Shaping a nanobody against YhbY

The only tryptophan in YhbY, an RNA-binding ribosome assembly protein from Gammaproteobacteria, lies on a helix that also offers acidic and small hydrophobic side chains. A nanobody is modelled against this helix and its neighbouring loops and strand. All structures and outcomes here are computed predictions, unverified by experiment.

Target sequence: MLSNPQVRHLRSLAHHLDAMLQTGDKGLTEAVQKEISIALSAHELIKVKLNAERDERAAMTDEIVAWQQCELVQSIGKTIVLYKHNSKAPKITLPKA

Starting nanobody: QVQLQESGGGLVQAGGSLRLSCAASGYSISRYIMGWYRQAPGKEREFVAAILRNGRTFYADSVKGRFTISRDNAKNTVYLQMNSLKPEDTAVYYCAALARSSTYPFYWGQGTQVTVSS

Folding the sequences together gives this model.
């Protein structure tokens, strides 16, 4: 579980990120979930654009977090910021909790 | 903080059925996304099924049509009905609660072993 200082740090890092991937015409497919998993493993902190309306974006966000076992750092418009620590190949140093 | 206790695991022959239960205490499960996960020996823990606060469910493709997640808010309990079990379903099954908050913290149960013999 991320502390408030850790979330603020991740949000600061994410400020300049562009969406690394987005949902397509078929929405949140298993292929998209695999792409998200690869991106989280490689970068730990990513932006994903959800091409859907508000209620479906909320459901997609829940589904992604549950599937990936990741953290939701931020939700702005149609973009979500996700974090997942990679203990085998860490990329980001978090402040103390 | 929610505390979770799984039960209902055991040994079953291929083609058989089991029903897992996850009793929650400390907070109402209606406020969480409830999920089932599993970890086979030598593998990473993987997603199995989840039920959203509004009752919408979703499943990993490997279990669709065979497994059903459900909940009983009055009993503060989540279930996983597992039908047509296969040897590859052998794993420790974990219940989890996900708070939809700024961090989406996961609260995990202790796990229950499911073993499917051929």
């Amino acid at each position: 579980m991320l502390s408030n200082p850790q979330v603020r740090h991740l949000r600061s890092l994410a400020h300049h990120l562009d969406a690394m991937l987005q949902t397509g015409d078929k929405g949140l497919t298993e292929a998209v979930q695999k792409e998200i998993s690869i991106a989280l493993s490689a970068h730990e902190l990513i932006k994903v654009k959800l091409n859907a309306e508000r209620d479906e974006r909320a459901a997609m966000t829940d589904e992604i977090v549950a599937w990936q076992q990741c953290e939701l750092v931020q939700s702005i418009g149609k973009t979500i910021v996700l974090y997942k620590h990679n203990s085998k190949a860490p990329k980001i140093t978090l402040p103390k909790a | 903080q929610v505390q979770l206790q799984e039960s209902g695991g055991g040994l079953v022959q291929a083609g058989g059925s089991l029903r897992l239960s996850c009793a929650a205490s400390g907070y109402s499960i209606s406020r969480y996304i409830m999920g089932w996960y599993r970890q086979a020996p030598g593998k990473e823990r993987e997603f199995v099924a989840a039920i959203l606060r509004n009752g919408r469910t979703f499943y990993a493709d490997s279990v669709k049509g065979r497994f059903t997640i459900s909940r009983d808010n009055a009993k503060n309990t989540v279930y996983l009905q597992m039908n047509s079990l296969k040897p590859e379903d052998t794993a420790v099954y974990y219940c989890a609660a996900l708070a939809r908050s700024s961090t989406y913290p996961f609260y995990w149960g202790q796990g229950t072993q499911v073993t499917v013999s051929s």

Numbering is sequential along each chain, with no antibody scheme. Substitutions are always in the binder. Each design is made from, and compared with, the best so far, called the parent.

1. What does T103N do in CDR3, where threonine grazes target M1, L2, V7, E71 and L72? Predicted binding is essentially unchanged, and the parent stays. Asparagine brushes nearly the same patch, exchanging target M1 for N4. Both short polar side chains probably reach too little of it to matter.

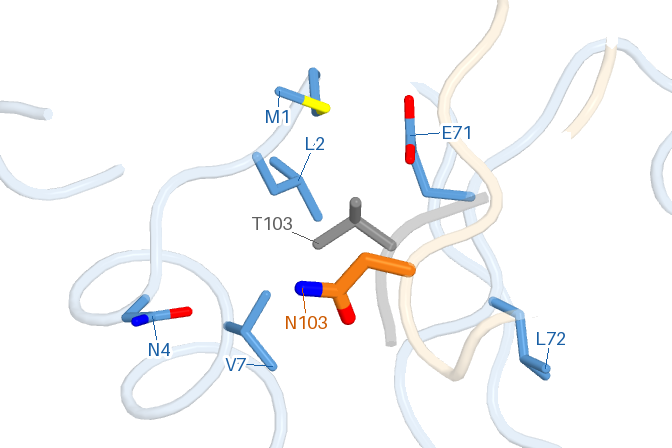
T103N near target M1, L2, N4, V7, E71 and L72, with the old side chain gray, the new one orange and target residues blue. These views use one predicted model apiece and draw its polar contacts as dashes; the text goes by what most predictions agree on, which may be fewer bonds.

2. In CDR2, L52 rests against target A59 and D62, while R56 forms a salt bridge with target E56. How do L52K and R56Y fare together? The design ranks far worse and has no reliable pose. Losing a hydrophobic contact and a charge pair at once could explain this, but their shares cannot be separated.

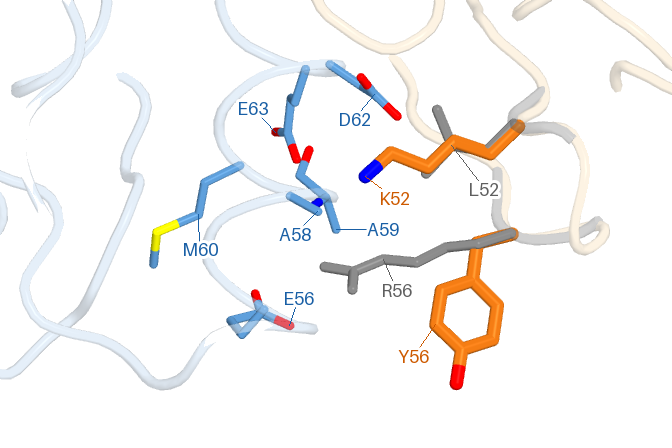
L52K and R56Y laid onto the parent's pose, near target E56, A59, D62 and E63.

3. What follows from F106L and Y107H in CDR3, where F106 lies against target V65 and Q69, and Y107 just reaches target M1? Predicted binding is greatly reduced, and the model cannot place the binder confidently. F106 had more contact to lose, though either smaller side chain may contribute.

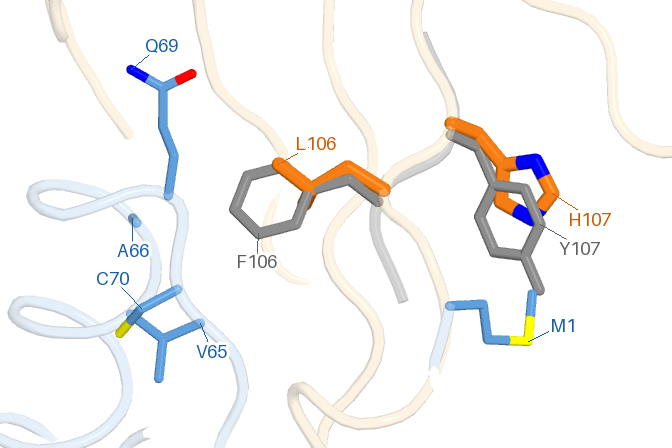
F106L and Y107H laid onto the parent's pose, near target M1, V65 and Q69.

4. A50 in CDR2 makes only glancing contact with target A66. What is the effect of A50Y? It scores far below the parent, with no dependable pose. The likely reason is crowding, since a space that suits a methyl group may not hold a phenol ring.

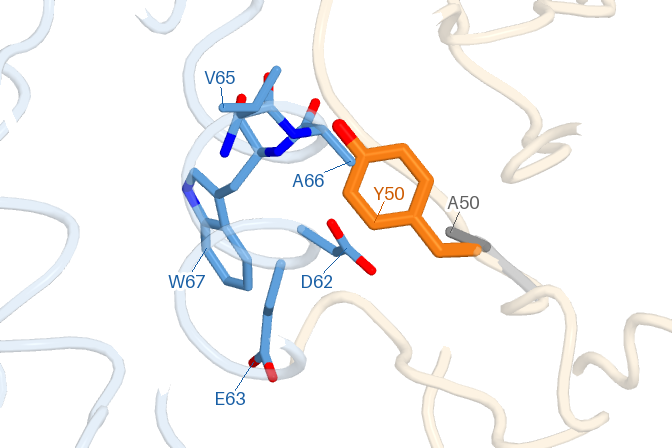
A50Y laid onto the parent's pose, near target D62, E63, A66 and W67.

5. How does S28P in CDR1 combine with L98I in CDR3, given that S28 has no lasting target contact and L98 touches target V65 and A66? The pair is predicted to be beneficial, and this design becomes the parent. P28 stays clear of the target, and I98 retains only target A66, so contacts do not explain the gain. Proline and a beta-branched residue might each stiffen a loop.

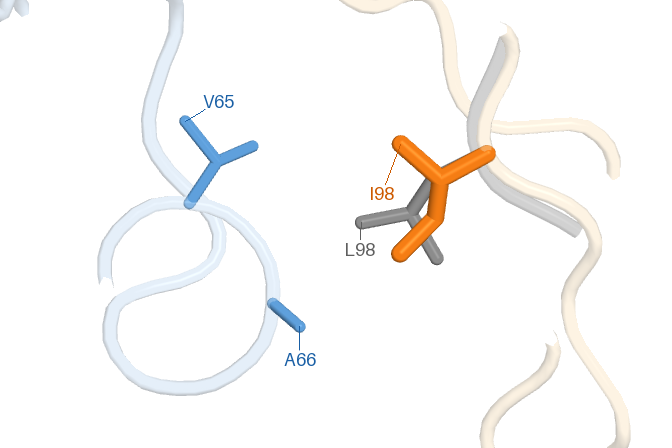
L98I beside target V65 and A66.

6. Y59 in CDR2 grazes target W67. In CDR3, R100 touches target A58 and pairs with target D62, and F106 covers target V65 and Q69. What happens with Y59L, R100H and F106Y? The design ranks far worse, and the pose shifts. L59 leaves the target, H100 meets target A58 and T61 without a salt bridge, and Y106 moves to target M1. Framework Y37 and R45 lose their hydrogen bonds to target A66 and Q69, which new packing elsewhere apparently cannot offset. No one substitution can be singled out.

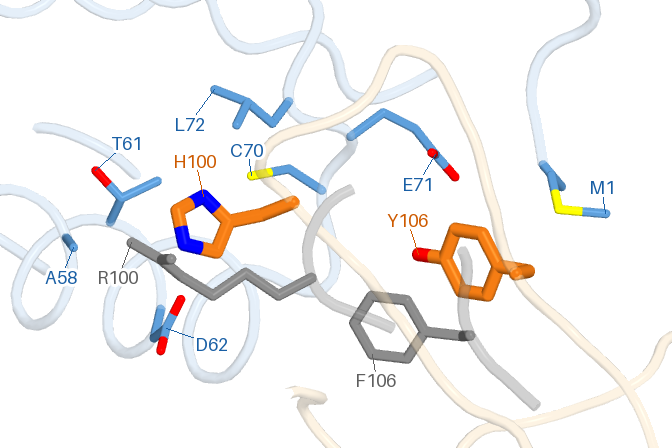
R100H and F106Y near target M1, A58, T61 and D62.

7. F58 in CDR2 sits against target E63, A66 and W67. What does F58Y, a single added hydroxyl, do? It is predicted to diminish binding. Tyrosine keeps only target E63, and binder R100 loses its contact with target A58. The polar tip probably fits poorly here and draws the ring off the hydrophobic patch.

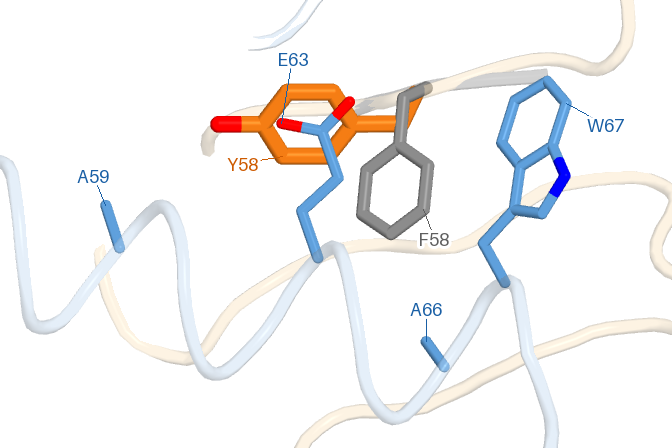
F58Y near target E63, A66 and W67.

8. Where do P105R and F106L rank, when these CDR3 residues contact target M1 and the target V65 and Q69 pair, respectively? The design scores below the parent. R105 still meets target M1, but L106 has no steady contact, and binder L52 and R100 each lose some packing. Leucine's failure to replace the ring is a plausible cause, though it is not tested alone.

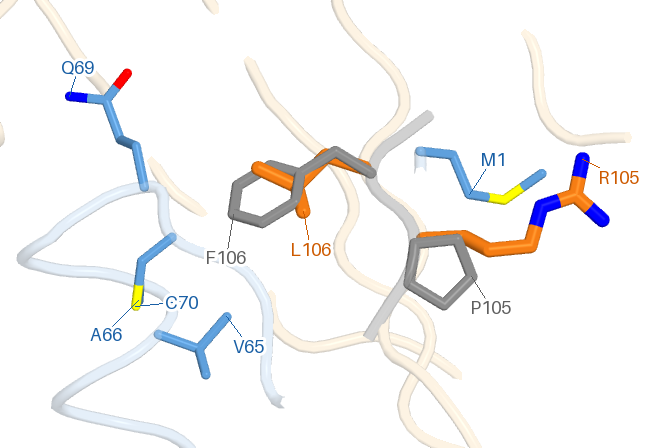
P105R and F106L near target M1, V65 and Q69.

9. N54 in CDR2 has no stable target contact, F58 touches target E63, A66 and W67, and T103 skims target V7, E71 and L72. What comes of N54I, F58V and T103Q? Predicted binding is improved, and all three are carried forward. I54 brushes target A59, and V58 keeps target E63 and W67. Q103 lies against target M1 and hydrogen-bonds to the backbone of target L2. Glutamine's reach, longer than that of threonine or asparagine, may help, but the credit belongs to the set.

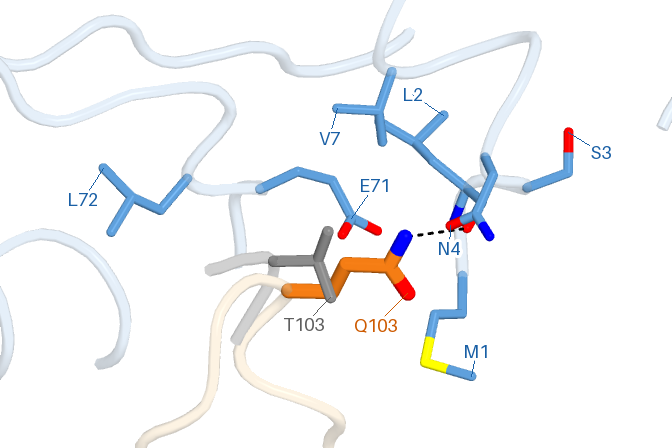
T103Q near target M1, L2, N4 and V7.

10. What about I33K, Y59N and Q103I? I33 in CDR1 leans on target D62, Y59 grazes target E30 and W67, and Q103 holds target M1 and L2. The combination is predicted to be strongly deleterious, leaving no trustworthy pose. Isoleucine cannot make a side-chain hydrogen bond, and lysine may be awkward to bury even beside an acid, but the cause remains unresolved.

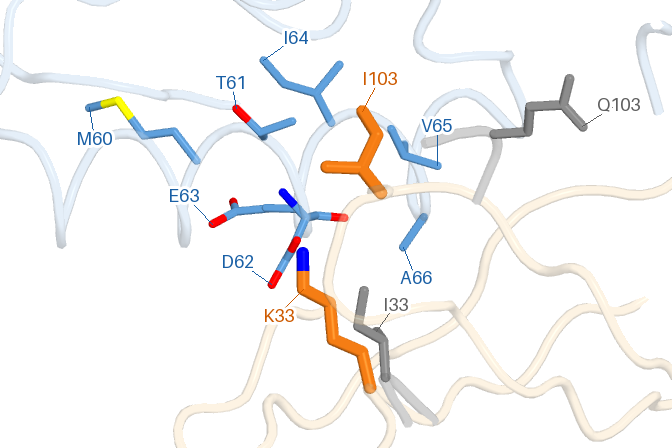
I33K and Q103I laid onto the parent's pose, with target T61, D62, V65 and A66 drawn.

11. Y104 in CDR3 spans target T61, D62, V65 and L72 and hydrogen-bonds to that aspartate, while P105 touches target M1. How do Y104H and P105A compare? They rank about level with the parent, which stays. H104 keeps only target V65 and L72, and A105 still meets target M1. A new hydrogen bond from binder Q103 to target N4 may offset the lost one.

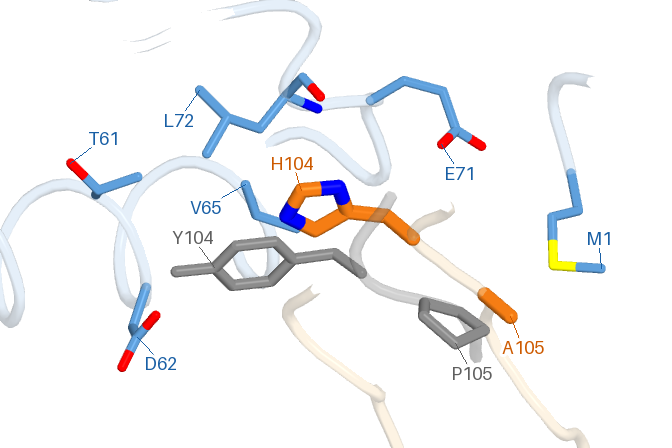
Y104H and P105A near target M1, D62, V65 and L72.

12. In this parent, R100 lies against target D62 and forms a salt bridge with it. What does R100Y do? The design scores far below the parent, and its pose is uncertain. Tyrosine removes the charge pair and adds a rigid ring, which this version of the interface apparently cannot absorb.

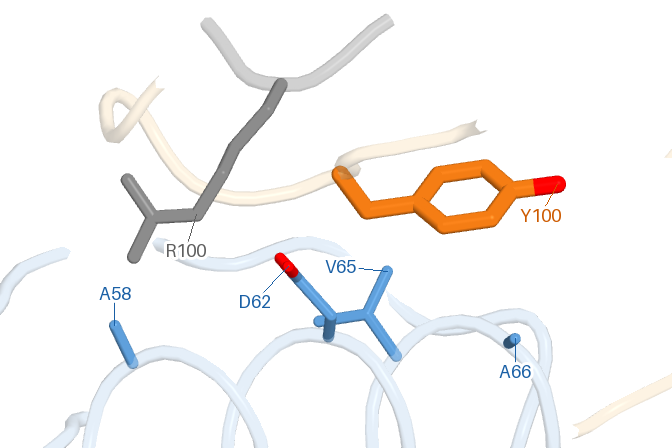
R100Y near target A58, D62, V65 and A66.

13. What does P105R do alone, replacing the proline that touches target M1? It is predicted to boost binding and joins the parent. R105 keeps the same contact, and the differences lie elsewhere. Binder R53 in CDR2 now pairs with target D62, R100 eases away from it, and R45 loses one hydrogen bond to target Q69. Removing proline may let the interface resettle. The result also points toward F106L as the burden in design 8, although the parents differ.

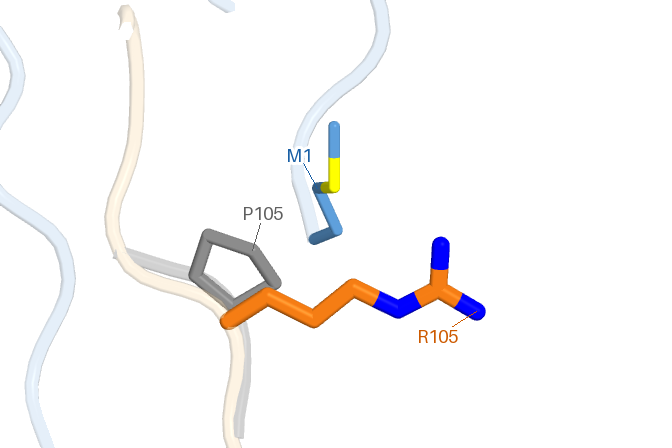
P105R beside target M1.

14. R100 now only skims target T61, D62 and L72, while Y104 keeps its broad contact and hydrogen bond to target D62. How do R100F and Y104I fare? Predicted binding is reduced. F100 settles on target D62 and V65, and I104 on target V65, E71 and L72. Despite added contacts elsewhere, replacing both polar groups near the aspartate with hydrocarbon may be costly.

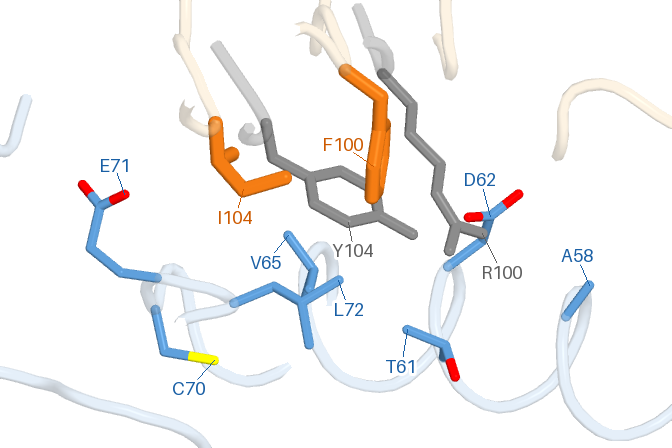
R100F and Y104I near target D62, V65, E71 and L72.

15. What results from R100K and F106T, with R100 loosely engaged and F106 against target V65 and Q69? The pair is predicted to be neutral and is not kept. K100 forms a salt bridge with target D62. T106 gives up target V65 but hydrogen-bonds to target Q69, as binder Y37 now does, while R45 loses its backbone bond there. The polar gains seem to balance the losses.

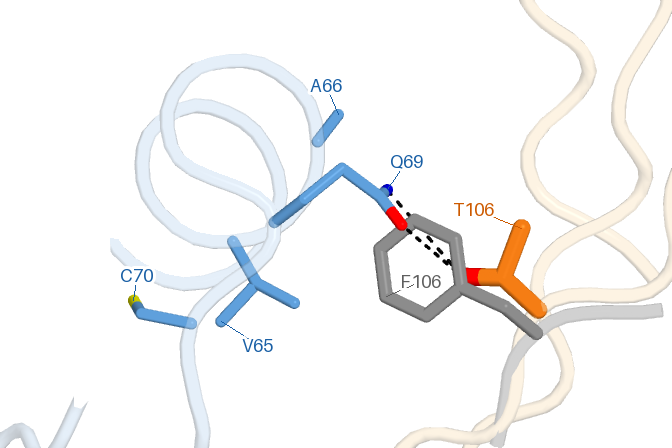
F106T near target V65, A66 and Q69.

16. Neither S30 in CDR1 nor A99 in CDR3 holds a target contact. What do S30T and A99L change? The design scores about the same, so the parent stands. Both positions remain off the target. Binder R53 loses its salt bridge while R45 and R100 regain contacts, apparently an even trade.

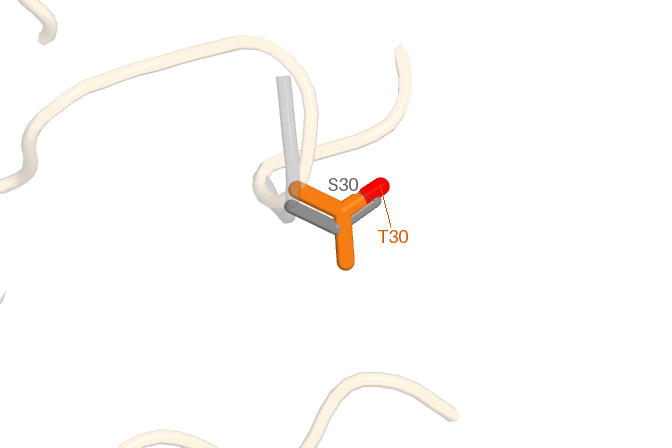
S30T, with no target residue close enough to draw.

17. How does R100N rank, given the arginine's faint contact with target T61, D62 and L72? Predicted binding is about unchanged, and the arginine stays. N100 hydrogen-bonds to target D62. A positive charge here seems dispensable in this parent, perhaps because binder R53 supplies one.

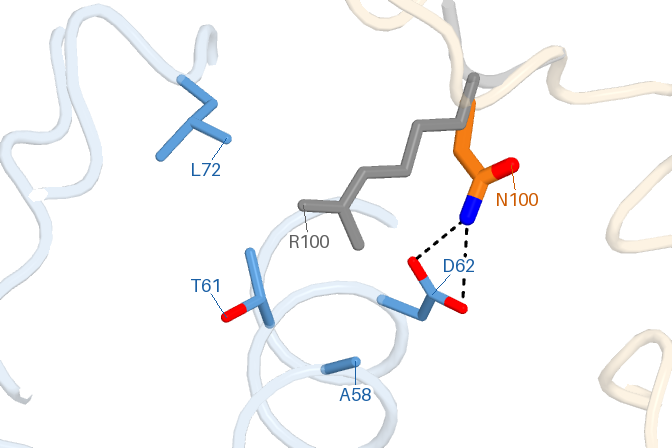
R100N near target T61, D62 and L72.

18. I33 leans on target D62, which R100 only brushes. What happens with I33T and R100Y? The design ranks alongside the parent without replacing it. T33 grazes target D62 and A66, Y100 rests on target L72, and binder L52 regains target D62. The contrast with design 12 may arise because R100 no longer carries the salt bridge, or because the smaller T33 makes room.

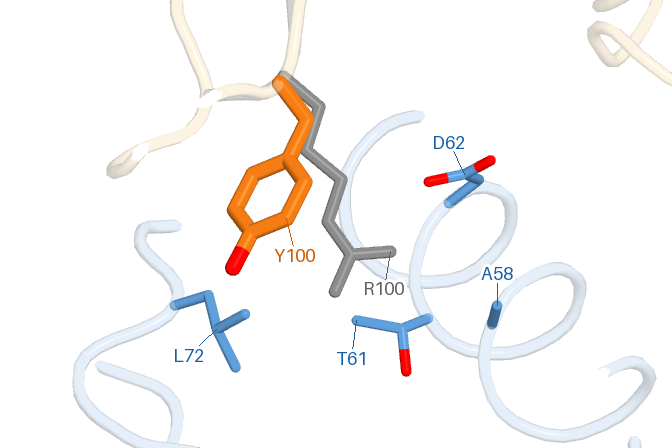
R100Y near target T61, D62 and L72.

19. R56 pairs with target E56, and Y104 covers target T61, D62, V65 and L72. What is the effect of R56E and Y104W? The design ranks far worse. Binder E56 loses the salt bridge and sits near the like charge of target E63. W104 keeps the packing but not the hydrogen bond to target D62, and binder Q103 loses its bond to target L2. Repulsion is a likely contributor, though neither substitution is isolated.

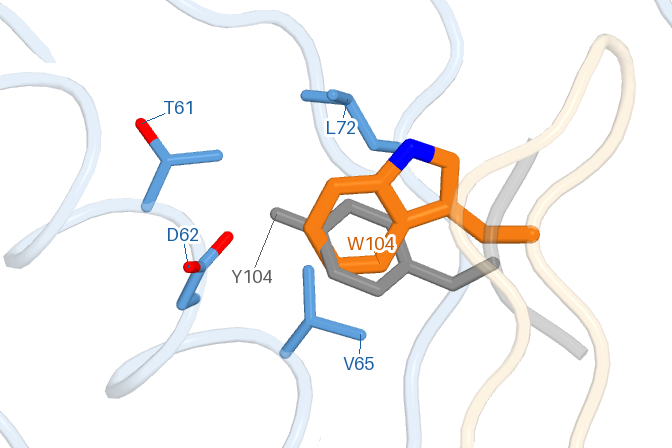
Y104W near target T61, D62, V65 and L72.

The best overall is design 13, which carries S28P, N54I, F58V, L98I, T103Q and P105R. It ranks far better than the start, and its predicted interface is confident.

Final nanobody: QVQLQESGGGLVQAGGSLRLSCAASGYPISRYIMGWYRQAPGKEREFVAAILRIGRTVYADSVKGRFTISRDNAKNTVYLQMNSLKPEDTAVYYCAAIARSSQYRFYWGQGTQVTVSS

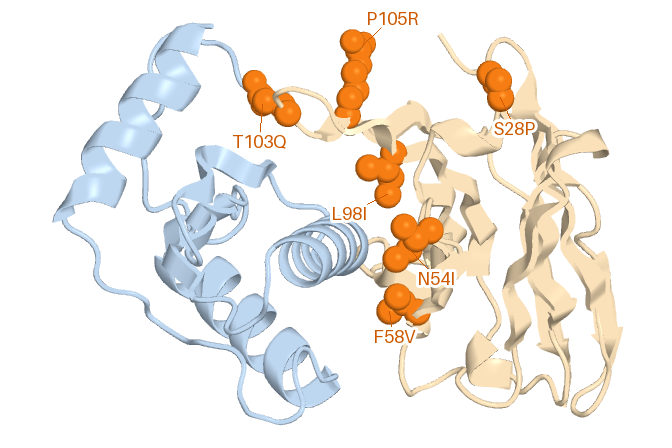
The final complex, with the target pale blue, the binder pale orange and side chains that differ from the start as orange spheres.

The predictions favor a binder that answers the helix's acids with positive or hydrogen-bonding groups: R56 for target E56, and R53 and Y104 for target D62. They favor nonpolar side chains along the helix, with I33 at target D62, L52 at target A59, F47 and V58 at target W67, I98 at target A66 and F106 at target V65. Framework Y37 and R45 hydrogen-bond to target A66 and Q69, while Q103 and R105 meet the target's N-terminus.

The predictions argue against bulk at binder position 50 and tyrosine at 58. With less certainty, since these came in combinations, they disfavor losing the arginine at 56, placing leucine at 106, or making both 100 and 104 nonpolar. Position 100 appears more tolerant once another residue pairs with target D62.